# Tuning a minibinder against a DUF4844 protein

The target is a DUF4844 domain-containing protein from Bacteroidota. Its binding site has two neighboring parts: a helical surface that mixes acidic and hydrophobic side chains, and a loop that presents a phenylalanine and a proline.

Target sequence: MIKKVFYLLIFSMFLCCGQSQVAKDSIDMTKYDTFINKEKFRQDPTSFYPGISDPKLLPVLSEKINQAAVDFKNISLNNPTEEKYQGKIREGLNRFSDIYLKLDTEDREKICSYFEELMDIAGVESSGGLLNDFMYGFDPAKKM

The starting minibinder, 76 residues long: PPRPPRWFREESSEPDAIRMARKLIEVAPKKAAQAAANGQDPRDFAREFLAFNRARFDGYPEAQELFDRLSAELLA

In silico complex, binder last:
């Protein structure tokens, strides 16, 4: 009787030893702040990016990208998992629904590249196909 | 040469790659015209733009053949 209770208490103590600290050791949180503070959608001749197709969209596009960065930063501080990051990629891409038809191909690809930067900061290998769907299969009418 | 974007390499199908090839061919004259307005040779610009993007289609043989053929026609 007493030995069984002792084993249950030891077993419970092992289960209470959290594993989430290991996930935080590889994430440089200052990279999120650098990402948020840098200018977005600037022309880049080295990648043949001409800058945003409609400059009036710049404040709105930058805000949507930076909200995704805030979401990633919050995940990185709170038991990060690939599923949580992919959920915020989906939510973040859906924020573009109301202006999707105003974006050209290069704007959409640049948006995808910003999500890849966040994935690199977080150590996320795959968007689960969400970036491909944004480029080719995205239905902005469903999100309006 | 730079690698194509990770989402393209990892998530695209041959039909997706063909769509991208056609989009790049469609926009190349517009970019060349912008380069000409900035004092650059539009033909040299178009050649460099198309060469930069060709690596995307490594692993997509139908898209690459289409891209090469349409690039040659555009630059003729």
């Amino acid at each position: 009787m007493i030995k069984k209770v002792f084993y249950l208490l030891i077993f419970s103590m092992f289960l209470c030893c959290g594993q989430s600290q290991v996930a935080k050791d590889s994430i440089d949180m200052t990279k999120y702040d650098t990402f948020i503070n840098k200018e977005k959608f600037r022309q880049d001749p080295t990648s043949f990016y001409p800058g945003i197709s409609d400059p009036k969209l710049l404040p709105v596009l930058s805000e949507k990208i930076n909200q995704a960065a805030v979401d990633f930063k919050n995940i990185s501080l709170n038991n990060p998992t690939e599923e949580k990051y992919q959920g915020k990629i989906r939510e973040g891409l859906n924020r573009f629904s109301d202006i999707y038809l105003k974006l050209d191909t290069e704007d959409r690809e640049k948006i995808c590249s910003y999500f890849e930067e966040l994935m690199d900061i977080a150590g996320v290998e795959s968007s689960g196909g969400l970036l491909n769907d944004f480029m080719y299969g995205f239905d902005p009418a469903k999100k309006m | 040469p730079p690698r194509p974007p990770r989402w393209f390499r990892e998530e695209s199908s041959e039909p997706d790659a063909i769509r991208m090839a056609r989009k790049l061919i469609e926009v190349a004259p517009k970019k060349a015209a912008q380069a000409a307005a900035n004092g650059q040779d539009p033909r040299d610009f178009a050649r460099e733009f198309l060469a930069f993007n060709r690596a995307r289609f490594d692993g997509y043989p139908e898209a690459q053949e289409l891209f090469d053929r349409l690039s040659a026609e555009l630059l003729a």

Every structure here is predicted, and every outcome comes from comparing modelled interfaces rather than from measurement. Each trial makes one or two substitutions in the best binder so far, which I call the parent.

## 1. Asp16→Leu

Asp16→Leu appears to impair predicted binding severely. In the parent, this helix 2 aspartate hydrogen-bonds to target Asn132 and rests against target Tyr136. A leucine side chain cannot make that bond, which may contribute, but the variant's placement is too uncertain to interpret. Asp16 stays.

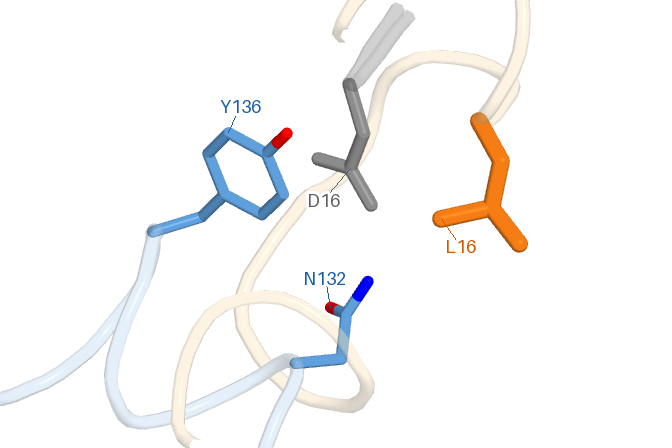
Asp16→Leu laid onto the parent's pose, with the old side chain in gray, the new one in orange, and target Asn132 and Tyr136 in blue. In every panel, a dashed line is a polar contact in that particular model; only those that persist from model to model count as bonds in the text.

## 2. Phe49→Tyr

Here's my read on Phe49→Tyr: probably a large gain in predicted affinity. The ring, on helix 3, still lies against target Phe48, and now also meets target Glu106 and hydrogen-bonds to it. Pairing a hydroxyl with a carboxylate plausibly explains the gain, though contacts also change elsewhere, including a new bond from binder Gln34 to the backbone of target Ile52. This variant becomes the parent.

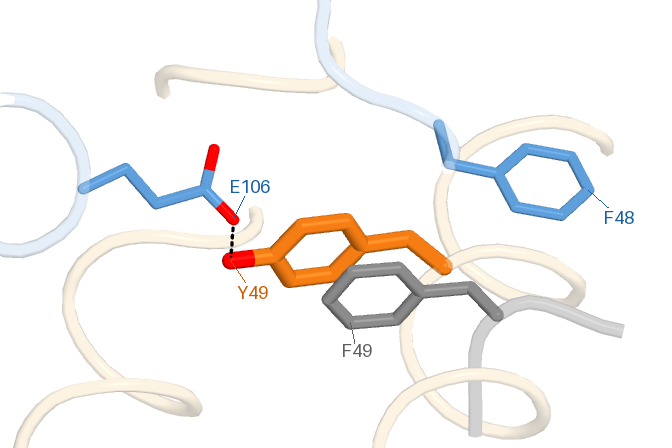
Phe49→Tyr beside target Phe48 and Glu106.

## 3. Arg6→Ala

Relative to the parent, Arg6→Ala is predicted to be highly detrimental to binding. Arg6, in helix 1, forms a salt bridge with target Asp120 and a backbone hydrogen bond to target Glu116. Alanine only grazes Glu116, and the neighboring binder Trp7 loses contact with target Tyr136. The arginine seems to anchor this end of the binder to an acidic patch, and it is retained.

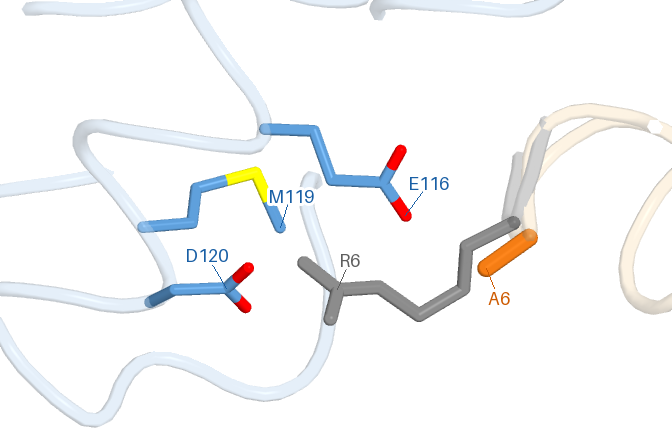
Arg6→Ala with target Glu116, Met119 and Asp120.

## 4. Ser12→Val/Lys23→Leu

Ser12→Val/Lys23→Leu appears to weaken modelled binding sharply. Little changes locally: loop position 12 stays at the fringe of target Asn132, and position 23 in helix 2 still touches target Thr105. Farther away, binder Pro5, Trp7 and Val27 lose packing contacts. Both substitutions replace polar side chains with hydrophobic ones, but neither can be blamed alone, and neither is kept.

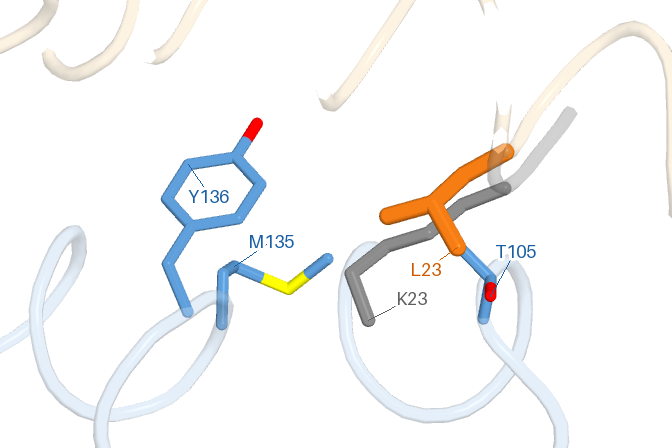
Lys23→Leu with target Thr105, Met135 and Tyr136.

## 5. Glu48→Trp

My read on Glu48→Trp is a probable large loss in computed affinity. The binder's Glu48, on helix 3, leans against the target's Phe48. Tryptophan finds no stable contact, and binder Val27, Lys31 and Gln34 all lose packing. The bulky ring may fit poorly beside the target loop. The parent is unchanged.

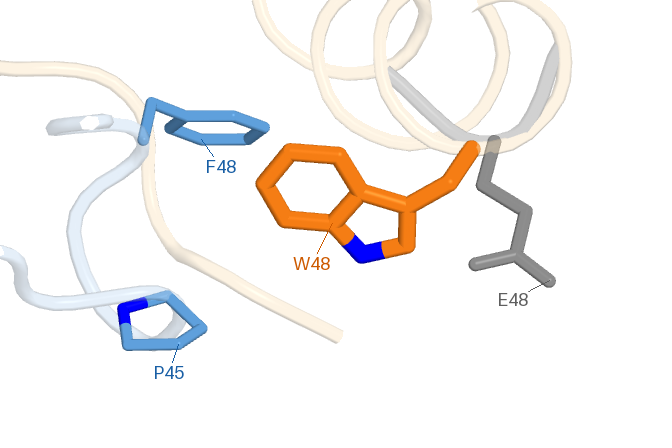
Glu48→Trp near target Pro45 and Phe48.

## 6. Asn53→Arg

Asn53→Arg is expected to benefit binding relative to the parent. Asparagine at this helix 3 position has no consistent partner on the target. Arginine reaches the backbone of target Ser47 and Phe48 with hydrogen bonds and forms a salt bridge with target Glu106. Its length and charge seem to let it engage both parts of the site. Arg53 joins Tyr49 in the new parent.

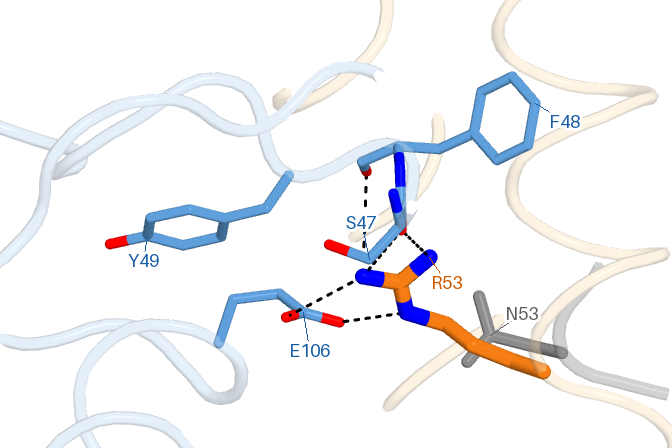
Asn53→Arg with target Ser47, Phe48, Tyr49 and Glu106.

## 7. Gln34→Glu/Glu48→Ala

Gln34→Glu/Glu48→Ala appears to impair predicted binding. Gln34, in helix 2, sits against target Pro50 and hydrogen-bonds to the backbone of target Gly51 and Ile52. Glutamate lacks the amide's donor group and merely brushes Pro50, while binder Ala48 still touches target Phe48. The contacts point toward position 34, although this trial does not separate the substitutions. Both are dropped.

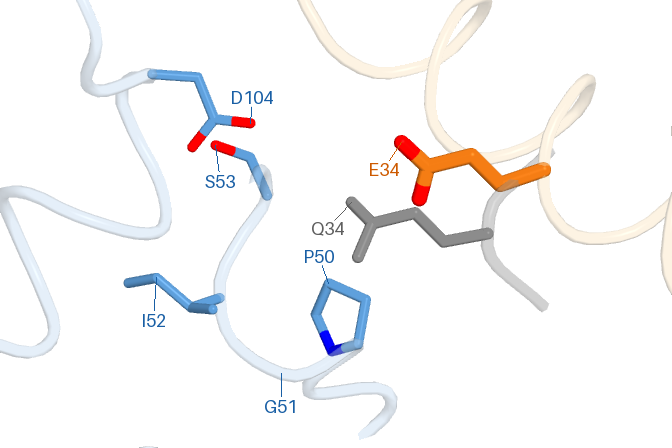
Gln34→Glu with target Pro50, Gly51, Ile52, Ser53 and Asp104.

## 8. Lys31→Arg/Tyr49→Phe

Here's my read on Lys31→Arg/Tyr49→Phe: probably a gain in modelled affinity. On helix 2, Arg31 preserves lysine's salt bridge to target Asp104 and its packing against target Pro50 and Glu106. It adds a salt bridge to the target's Asp107, a hydrogen bond to its Gly51 backbone and contact with its Ser53.

Binder Phe49 keeps the ring's packing but gives up the hydrogen bond to target Glu106. The arginine network may outweigh that loss, though neither substitution is tested alone in this parent. Both carry forward.

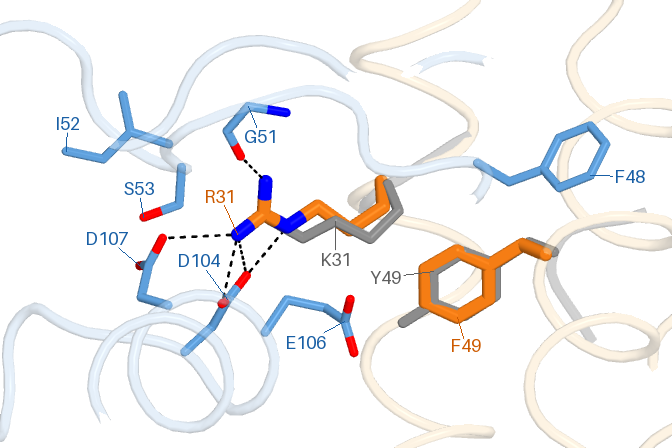
Lys31→Arg/Tyr49→Phe with target Phe48, Gly51, Ser53, Asp104, Glu106 and Asp107.

## 9. Asp16→His

Compared with the parent, Asp16→His is likely very damaging to predicted binding. Histidine hydrogen-bonds to target Tyr136, where aspartate simply rests against it, but the binder shifts and its Trp7 and Met20 both lose contact with that ring. Together with the leucine result, this suggests that the position suits a small, acidic side chain. Asp16 remains.

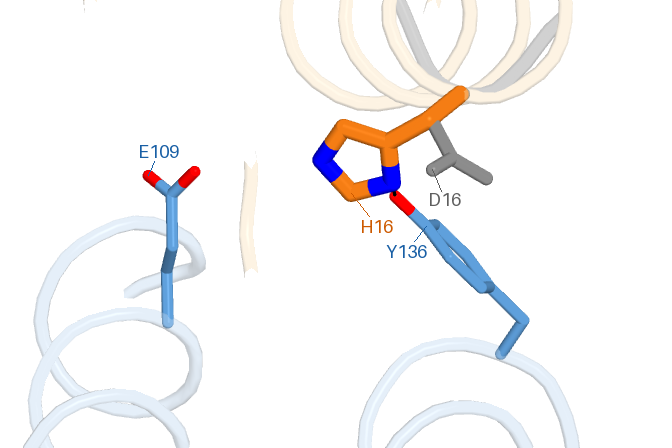
Asp16→His near target Glu109 and Tyr136, with the parent laid onto the new pose.

## 10. Arg53→His

Arg53→His appears to reduce computed binding drastically. Histidine is shorter and mostly uncharged, so it is unlikely to reproduce arginine's bonds to the target loop and salt bridge to target Glu106. That is an inference from chemistry, because the variant has no reliable docked structure. The parent keeps Arg53.

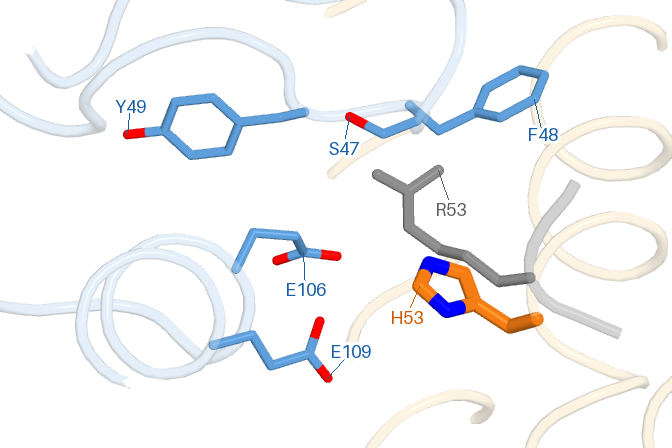
Arg53→His with target Ser47, Phe48, Tyr49, Glu106 and Glu109.

## 11. Arg31→Met

I read Arg31→Met as a probable loss in predicted affinity. Methionine still lies against target Pro50 and Glu106, but the salt bridges to target Asp104 and Asp107 disappear, along with the bond to the target's Gly51 backbone. A long side chain seems to do only part of the job without its charged tip, so Arg31 stays.

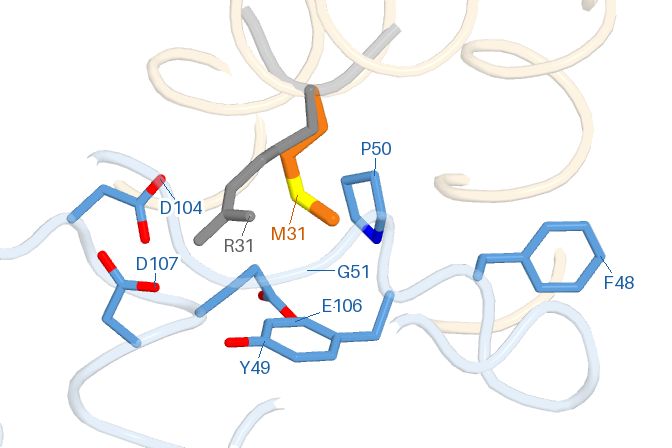
Arg31→Met with target Pro50, Gly51, Asp104, Glu106 and Asp107.

## 12. Glu11→Asp

Glu11→Asp is predicted to be roughly neutral for binding relative to the parent. The shorter acid, in helix 1, loses a hydrogen bond to target Ser127 and contact with target Gly129. It retains packing and a backbone hydrogen bond with target Asn132, so glutamate's extra reach apparently adds little. The parent keeps Glu11.

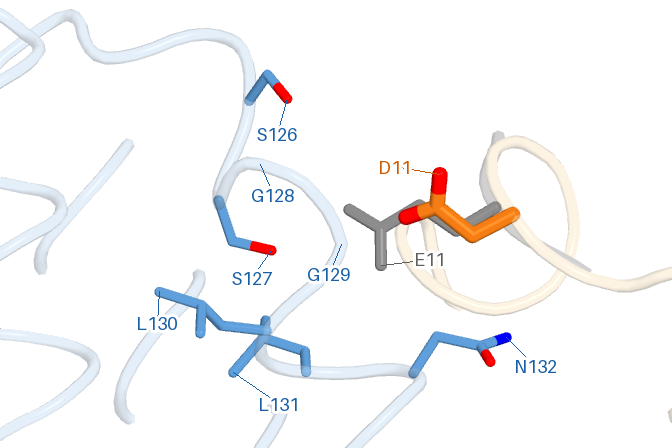
Glu11→Asp beside the target stretch from Ser126 to Asn132.

## 13. Arg53→Glu

Arg53→Glu appears to impair modelled binding. The hydrogen bonds to the target loop vanish, and a negative charge now sits near target Glu106, where it is presumably repelled. Even so, the setback is smaller than with histidine, a difference the contacts do not explain. The substitution is dropped.

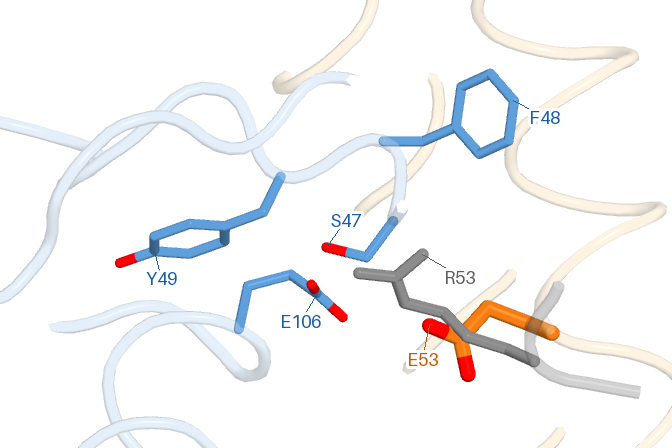
Arg53→Glu with target Ser47, Phe48, Tyr49 and Glu106.

## 14. Phe45→Asp

Here's my read on Phe45→Asp: probably a steep loss in predicted affinity. Phe45, on helix 3, nestles against target Phe48 and Pro50. Aspartate makes no lasting contact, and binder Gln34 also loses its hold on the loop. A small, charged group seems a poor match for this nonpolar surface, and Phe45 is retained.

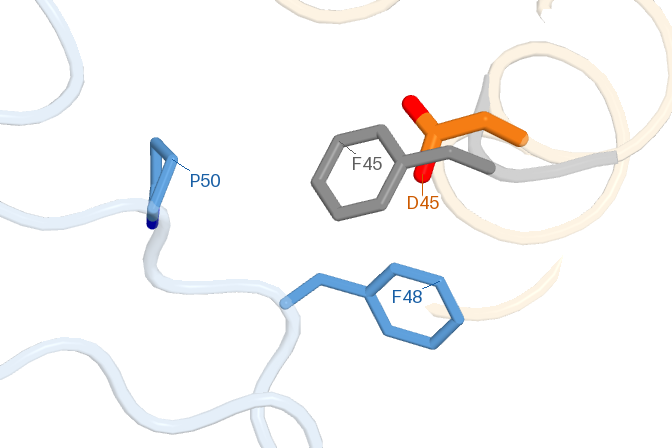
Phe45→Asp beside target Phe48 and Pro50.

## 15. Phe49→Asp

Against the parent, Phe49→Asp is expected to be strongly detrimental to binding. Aspartate still touches target Phe48 but no longer rests against target Glu106. Phenylalanine and tyrosine both span those residues, so the likely costs are the missing ring and an added negative charge in an acidic neighborhood. Phe49 stays.

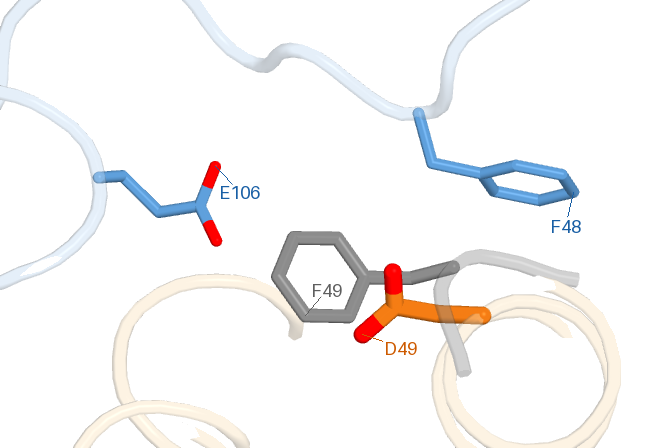
Phe49→Asp beside target Phe48 and Glu106.

## 16. Glu48→Ala/Phe52→Tyr

Glu48→Ala/Phe52→Tyr appears to have no real effect on predicted binding. Both helix 3 positions keep their partners: Ala48 touches target Phe48, and Tyr52 lies against target Ser47 and Phe48 without a new hydrogen bond. Unless the effects cancel, alanine is tolerated, which adds to the suspicion on Gln34→Glu in trial 7. Neither substitution carries forward.

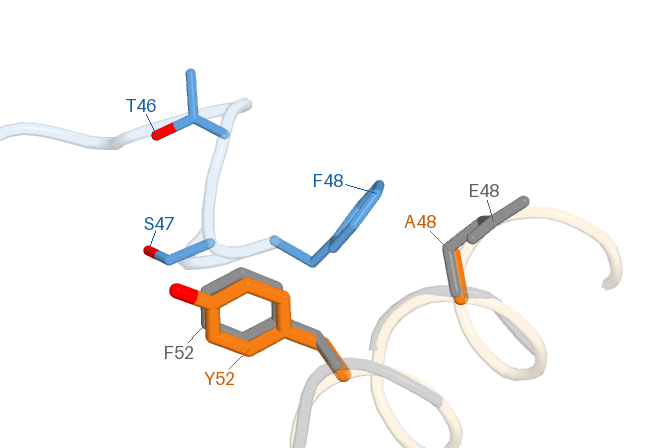
Glu48→Ala/Phe52→Tyr with target Thr46, Ser47 and Phe48.

## What this target wants from a binder

The best design comes from trial 8 and is predicted to bind far better than the start. Because position 49 returns to phenylalanine, its net change is Lys31→Arg/Asn53→Arg.

Final sequence: PPRPPRWFREESSEPDAIRMARKLIEVAPKRAAQAAANGQDPRDFAREFLAFRRARFDGYPEAQELFDRLSAELLA

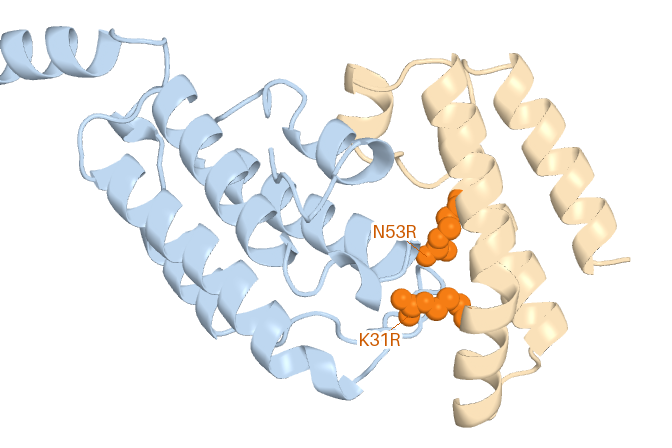
The final complex, with the target in pale blue, the binder in pale orange and the side chains that differ from the start as orange spheres.

The predictions favor long, positive side chains facing the target's acids: binder Arg6 at Asp120, binder Arg31 at Asp104 and Asp107, and binder Arg53 at Glu106. The latter two arginines also hydrogen-bond to the backbone of the target loop, as does binder Gln34, where an amide seems preferable to an acid.

Around target Phe48 and Pro50, they favor aromatic rings at binder positions 45 and 49. Tyrosine beats phenylalanine at 49 in their only isolated comparison, but is untested alongside Arg31. On the helical surface, binder Trp7 packs broadly, though it is never varied, and binder Asp16 is much preferred to leucine or histidine.

There appears to be room in the binder for aspartate at 11, and for alanine at 48 together with tyrosine at 52. The predictions argue against acids at binder positions 45, 49 and 53, tryptophan at 48, the hydrophobic pair Val12/Leu23, and giving up the positive charge at 6, 31 or 53.